Engineer: The site on this DUF433 domain-containing protein is mostly helical, with exposed leucines and aromatic rings lying among charged side chains. A binder has to cover the greasy parts without stranding a charge away from water or a partner. Here it is a minibinder of 91 residues.

The target sequence is: MREDLLKRIETNPKVMLGKPVIRGTRLTVEIILEKLSSGMTPEEIQMEYPFIQADDIRAALLYASEFLSLTGEYTIN

The starting design is: SNFFNFDEDFLKRLYKGVKKMAKSENDEEALLDYAALFEVIARYIKKHKSKSKKLKKLLKDVYDDVKELSKKIDNEFAKEVLEEIEKLLNQ

Co-folded model of the target and the binder:
């Protein structure tokens, strides 16, 4: 469930400078979260980016929580 | 990278976006969205060791929304999410 959603996100140094993107695309997690926080509905986001699915938006949210957890766990001197 | 430079105002705006997203989805999908949002807020609090009243109020808003969803669905996951929010609120 959680792991299945996270598989929708990939990082590749050759794609968007390694920023996390929806797998197979150049659409960054950052852009999705900015659109969502600006008040766009999932429908409106998908109209702007017709190649993504609702689960991709959910995956972006979940990735943000993982990123915060990882930086907290790996920021050891 | 500046990608994950969240602040409390961003988290509040994200909550409003997630709430709008949840209204356009079925109840089980809405629950997953709120659970993901809760994890973002919880990890932000842990990372920054925050005692913010604004974040505590935001958690209560999420709790109330999940509680309303749980009345519509008899779902063990909803009960687990509520318990985790309560634990964080009581710290």
């Amino acid at each position: 469930m959680r792991e299945d959603l996270l598989k929708r996100i990939e990082t590749n140094p050759k794609v968007m400078l390694g920023k996390p993107v929806i797998r197979g695309t150049r659409l960054t997690v950052e852009i999705i979260l900015e659109k969502l926080s600006s008040g766009m509905t999932p429908e409106e986001i998908q109209m702007e980016y017709p190649f993504i699915q609702a689960d991709d938006i959910r995956a972006a949210l979940l990735y943000a929580s993982e990123f915060l957890s990882l930086t907290g766990e790996y920021t050891i001197n | 990278s500046n990608f994950f430079n969240f602040d409390e105002d961003f988290l509040k705006r994200l909550y409003k976006g997630v709430k709008k997203m949840a209204k356009s989805e079925n109840d089980e999908e809405a629950l997953l969205d709120y659970a993901a949002l809760f994890e973002v807020i919880a990890r932000y609090i842990k990372k920054h060791k925050s005692k913010s009243k604004k974040l505590k109020k935001l958690l209560k808003d999420v709790y109330d929304d999940v509680k309303e969803l749980s009345k519509k669905i008899d779902n063990e996951f909803a009960k687990e999410v509520l318990e985790e929010i309560e634990k964080l609120l009581n710290q």

How do they fit together?

Analyst: The binder uses its opening loop, its first two helices and the loop between them. Its F3, F4, F6 and F10 cover nonpolar target residues such as V29, L33, F67 and L68, while its E25 and D33 form salt bridges with target R58. All structures and outcomes here are computed, and none has been checked by experiment.

Engineer: The first trial changes the binder's E to K at position 25 and D to E at position 33. What happens?

Analyst: Predicted binding is sharply reduced, and the starting design remains the running best. Both original acids pair with target R58, whereas the variant has no reliable pose. A lysine facing that arginine plausibly repels it, but the longer acid may cost something too.

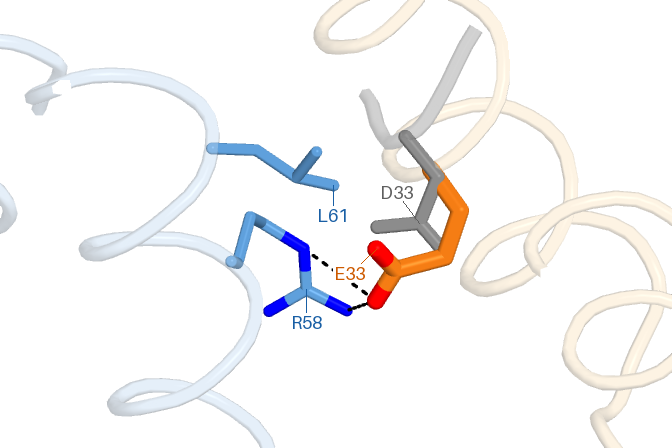
D to E at binder position 33 near target R58 and L61, with the old side chain gray, the new one orange and target residues blue. The close-ups each come from a single predicted structure, whose polar contacts are dashed; the text counts only contacts that most of the models share.

Engineer: What about K to R at position 20 with R to L at position 43?

Analyst: The pair underperforms in silico and is dropped. In the first helix, binder K20 hydrogen-bonds to the backbone of target G39. In the second, binder R43 bonds to the backbone of target S65 and pairs with target E66, though it sits near the like charge of target R2. Leucine cannot make those polar links, but with no dependable pose, either edit could be responsible.

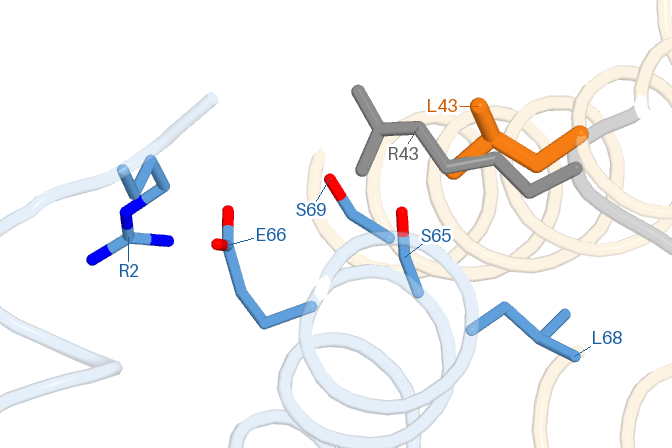
R to L at binder position 43, with target R2, S65, E66, L68 and S69.

Engineer: And F to R at position 10, plus Y to H at position 44?

Analyst: That is predicted to impair binding, so neither is kept. Binder F10, in the first helix, rests on target L33 and S37, while binder Y44 only grazes target L68. The variant's placement is uncertain, but I suspect a charge is a poor cover for that leucine.

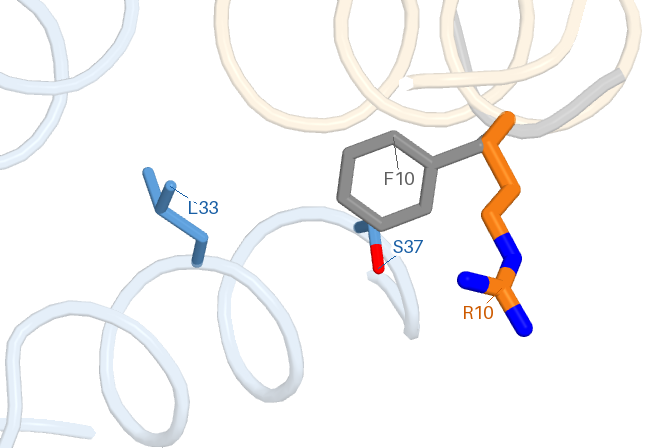
F to R at binder position 10 beside target L33 and S37, with the variant laid onto the earlier pose.

Engineer: Next are D to W at position 33 and K to Y at position 47, both in the second helix.

Analyst: The calculation disfavors them, and the starting design stays. Tryptophan gives up the salt bridge from binder D33 to target R58, and tyrosine replaces a lysine that hydrogen-bonds to target T71. No convincing pose emerges to show whether the rings find anything in return.

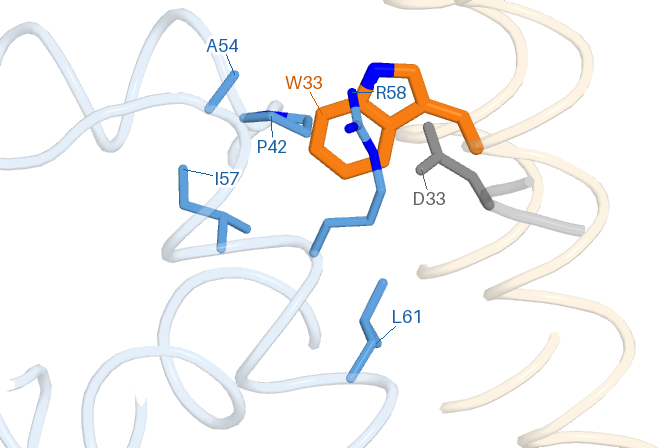
D to W at binder position 33, with target P42, I57, R58 and L61.

Engineer: How about F to Y at position 3 and R to Y at position 43?

Analyst: Predicted binding is improved, and this becomes the running best. In the opening loop, binder F3 lies against target P20, V29 and E30; Y3 keeps P20 and reaches K19 and F67 instead. Binder Y43 gives up the arginine's polar links and leans on target L68. A ring may suit that leucine, and it removes a positive charge near target R2. Other contacts shift as well, so neither tyrosine can take sole credit.

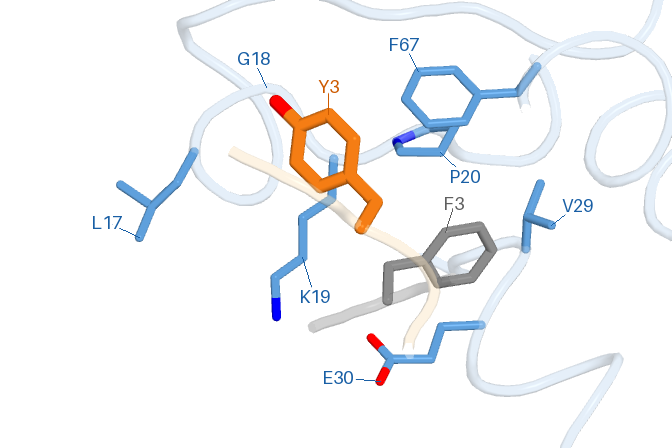
F to Y at binder position 3, with target K19, P20, V29, E30 and F67.

Engineer: From there, what do S to K at position 24 and L to E at position 32 do?

Analyst: They are predicted to be advantageous, and both are carried forward. Each original residue only brushes the target. Now binder K24, in the first helix, forms a salt bridge with target E43, and binder E32, in the second, forms one with target R58. Binder E29 also pairs with R58, and binder M21 gains contact with target I57. Matching the target's charges is a likely explanation.

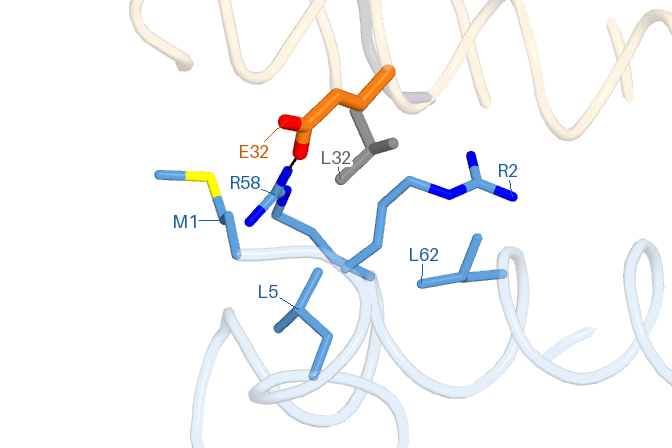
L to E at binder position 32, with target M1, R2, L5, R58 and L62.

Engineer: Now take N to E at position 2 with D to E at position 33.

Analyst: This underperforms the running best by a wide margin in silico and is discarded. Binder position 2 has no lasting contact either way. Binder E33 keeps the bridge to target R58 and the contact with L61, although binder M21 loses target I57. The longer acid may disturb the fit, but the contacts hardly explain so large a drop.

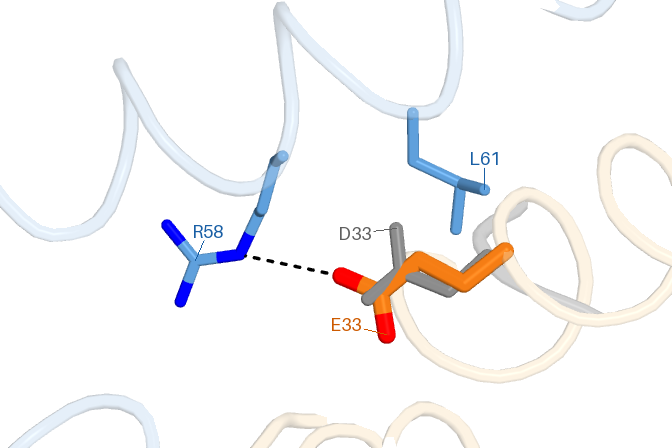
D to E at binder position 33, beside target R58 and L61.

Engineer: What follows from N to M at position 5 and M to H at position 21?

Analyst: Predicted binding falls steeply, so both are left behind. Binder N5 makes no regular contact, but M21, in the first helix, nestles against target L36, P42 and I57. Histidine is more polar and less flexible, so it probably fits that patch badly. The variant has no trustworthy pose to confirm this.

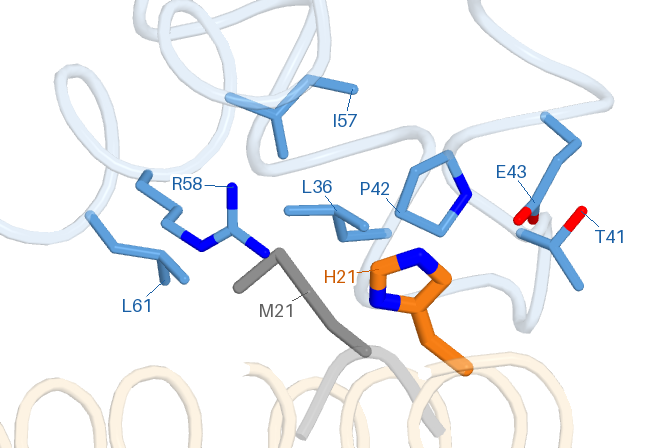
M to H at binder position 21, with target L36, P42, I57 and L61.

Engineer: And F to D at position 4, together with E to Q at position 25?

Analyst: The pair is predicted to be very damaging, and the running best stands. Binder F4 lies against target E30 in this design, whereas D4 just skims target L68 in a shifted pose. Binder Q25 still touches target R58 but cannot form a salt bridge. Losing either the ring or the charge could matter.

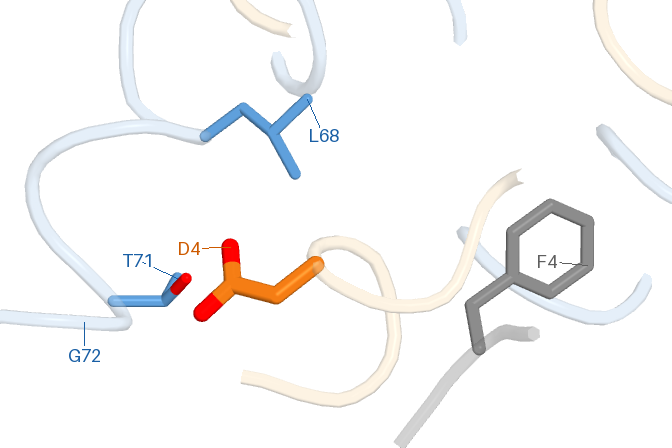
F to D at binder position 4 near target L68, T71 and G72, with the old binder laid onto the new pose.

Engineer: Suppose we change Y to F at position 43 and K to I at position 47.

Analyst: The calculation strongly disfavors that, and neither edit stays. Binder Y43 rests on target L68, and binder K47 by now has no persistent contact. Phenylalanine keeps the ring, yet the variant finds no reliable pose. Both edits make this stretch greasier, but the contacts do not explain the loss.

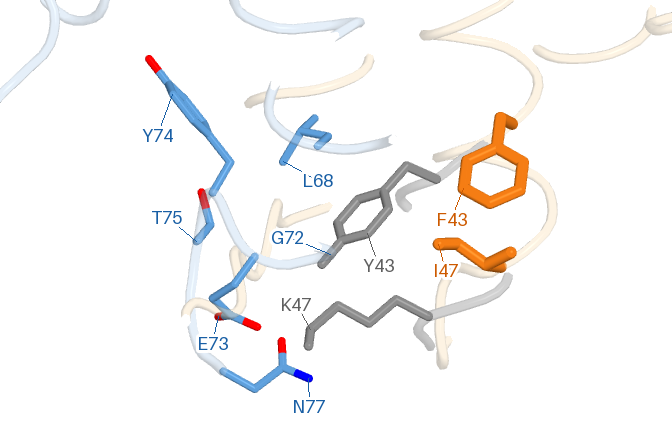
Y to F at binder position 43 and K to I at position 47 near target L68, G72 and Y74, with the variant laid onto the earlier pose.

Engineer: What about E to F at position 29 and Y to R at position 43?

Analyst: Predicted binding is greatly reduced, so the running best is retained. Binder F29, in the second helix, escapes the like charge of target D55 and still touches R58, but loses the salt bridge. Binder R43 trades contact with target L68 for hydrogen bonds to S65 and S69. Those bonds apparently do not make up for what is lost.

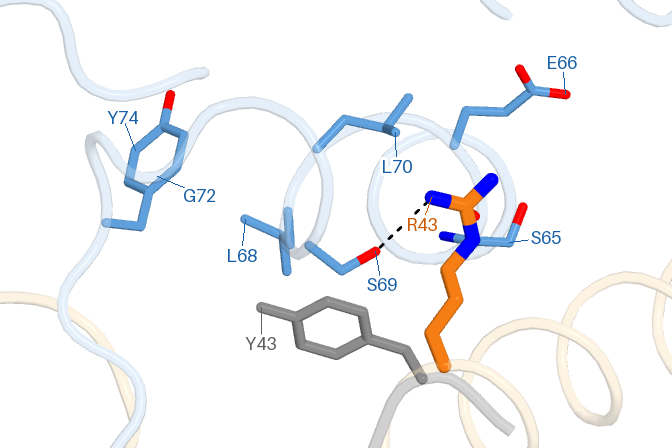
Y to R at binder position 43, with target S65, L68 and S69.

Engineer: Then F to E at position 4, with R to K at position 13?

Analyst: These are predicted to impair binding severely and are set aside. Binder R13, in the first helix, hydrogen-bonds to both the side chain and backbone of target S37, which lysine may not reproduce. Glutamate would put an acid where binder F4 meets target E30. Both explanations are tentative because the variant cannot be placed with confidence.

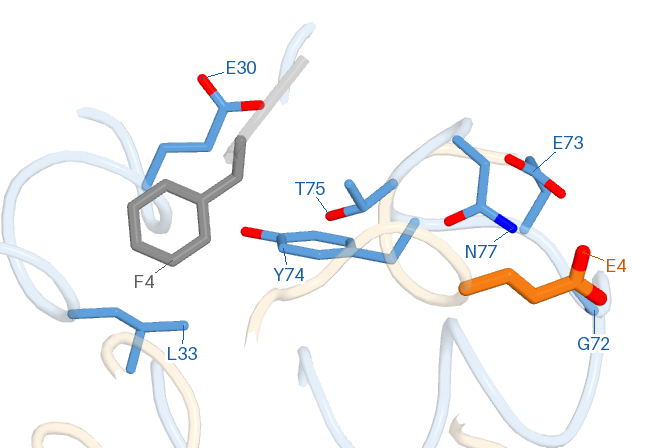
F to E at binder position 4 with target E30, L33 and Y74, the variant laid onto the earlier pose.

Engineer: How do N to E at position 5 and H to E at position 48 fare?

Analyst: The variant far outperforms the running best in silico and takes its place. Neither binder position holds a steady target contact, before or after. Elsewhere, binder D33 gains packing against target R58 while binder E25 loses it. The added negative charge might act at a distance or on the binder's own shape, but the contacts do not account for the gain.

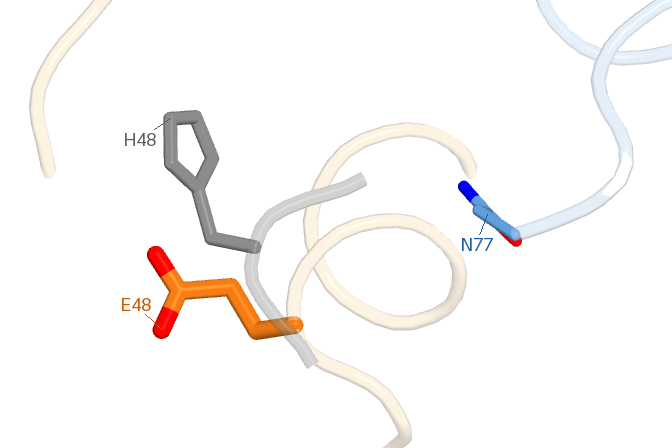
H to E at binder position 48, with target N77.

Engineer: On that design, what about F to K at position 4 and R to S at position 13?

Analyst: Predicted binding drops heavily, and both are rejected. Binder F4 now sits among target V29, Y63, A64, F67 and L68. With lysine the pose shifts, and K4 meets target E30 and pairs with E34 instead. Binder S13 still touches target S37 but loses the backbone hydrogen bond. The new salt bridge seems a poor exchange for these losses.

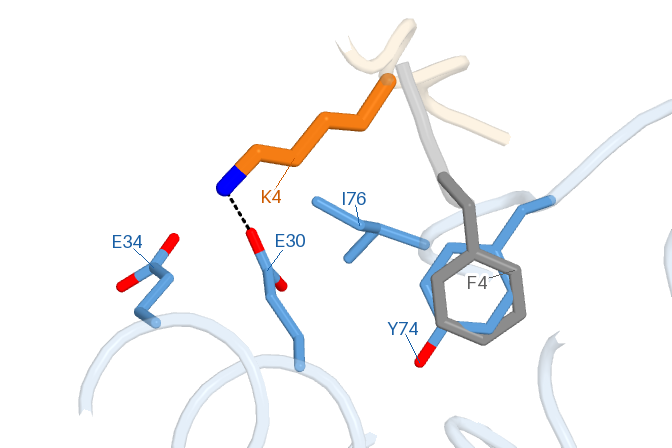
F to K at binder position 4 near target E30 and E34, with the old binder laid onto the new pose.

Engineer: And R to L at position 13 with V to G at position 18?

Analyst: That combination is heavily disfavored by the calculation and goes no further. Leucine cannot make binder R13's hydrogen bond to target S37. Glycine removes the side chain with which binder V18 covers target L61, and may loosen the first helix. No credible pose remains to check either idea.

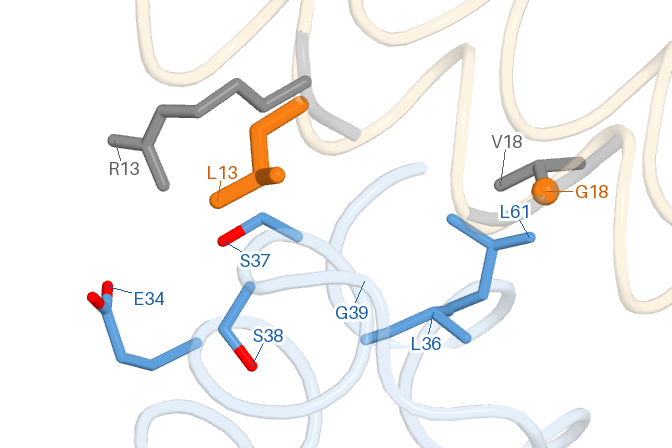
R to L at binder position 13 and V to G at position 18 near target S37 and L61, with the variant laid onto the earlier pose.

Engineer: What happens with F to K at position 10 and Y to R at position 43?

Analyst: The edits are predicted to be highly damaging, so the running best holds. Binder F10 covers target L33, E34 and S37, and binder Y43 covers L68 and G72. Their replacements scarcely reach the target, the pose shifts, and binder Y3 and F4 lose some contacts. These rings may help seat the opening loop too.

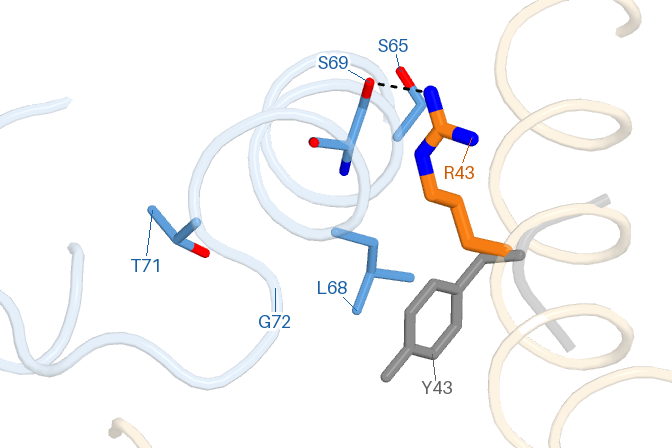
Y to R at binder position 43, with target S65, L68, S69 and G72.

Engineer: What about E to D at position 25 and Y to K at position 44?

Analyst: This underperforms badly in silico and is not adopted. Binder D25 keeps the salt bridge to target R58, though binder D33 loses its packing there. Binder K44 gives up the tyrosine's faint touch on target L68. Such small contact changes leave the size of the loss unexplained.

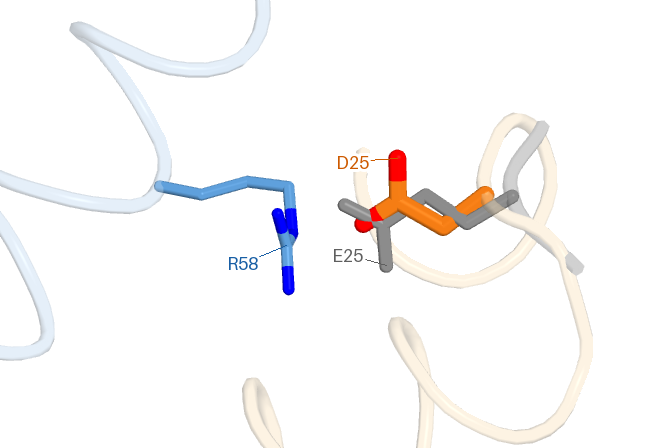
E to D at binder position 25, beside target R58.

Engineer: Which design comes out best overall?

Analyst: The one carrying tyrosines at positions 3 and 43, lysine at 24, and glutamates at 5, 32 and 48. Its predicted binding is greatly improved over the start, and its modelled interface is confident, although the salt bridge from binder K24 does not persist.

Its sequence is: SNYFEFDEDFLKRLYKGVKKMAKKENDEEALEDYAALFEVIAYYIKKEKSKSKKLKKLLKDVYDDVKELSKKIDNEFAKEVLEEIEKLLNQ

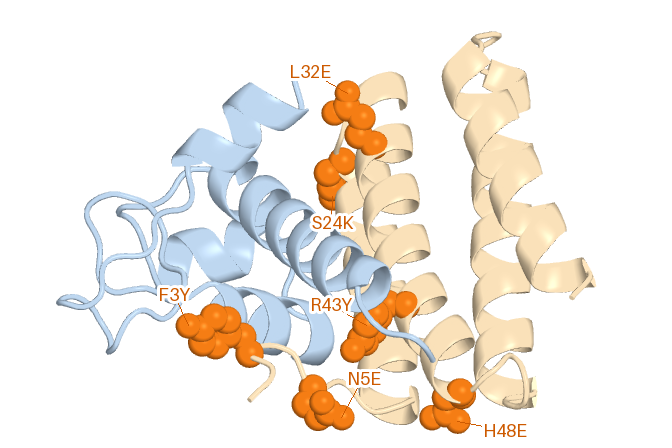
The final complex, with the target pale blue, the binder pale orange and side chains that differ from the start as orange spheres.

Engineer: So what does this target want from a binder?

Analyst: The predictions favor rings at binder positions 3, 4, 10 and 43, covering target P20, L33, F67 and L68, with tyrosine at 3 and 43. They favor nonpolar V18 and M21 against target L61, L36 and P42, and binder R13 and K20 bonding to the backbone of target S37 and G39. Around target R58 they favor the binder acids E25, E29, E32 and D33. Glutamates at binder positions 5 and 48 are favored together, for unclear reasons.

The predictions argue against putting charges at binder positions 4 and 10, stripping acids from around target R58, or assuming that a similar side chain is a safe substitute. Since every trial pairs its edits, these preferences remain inferences for any single position.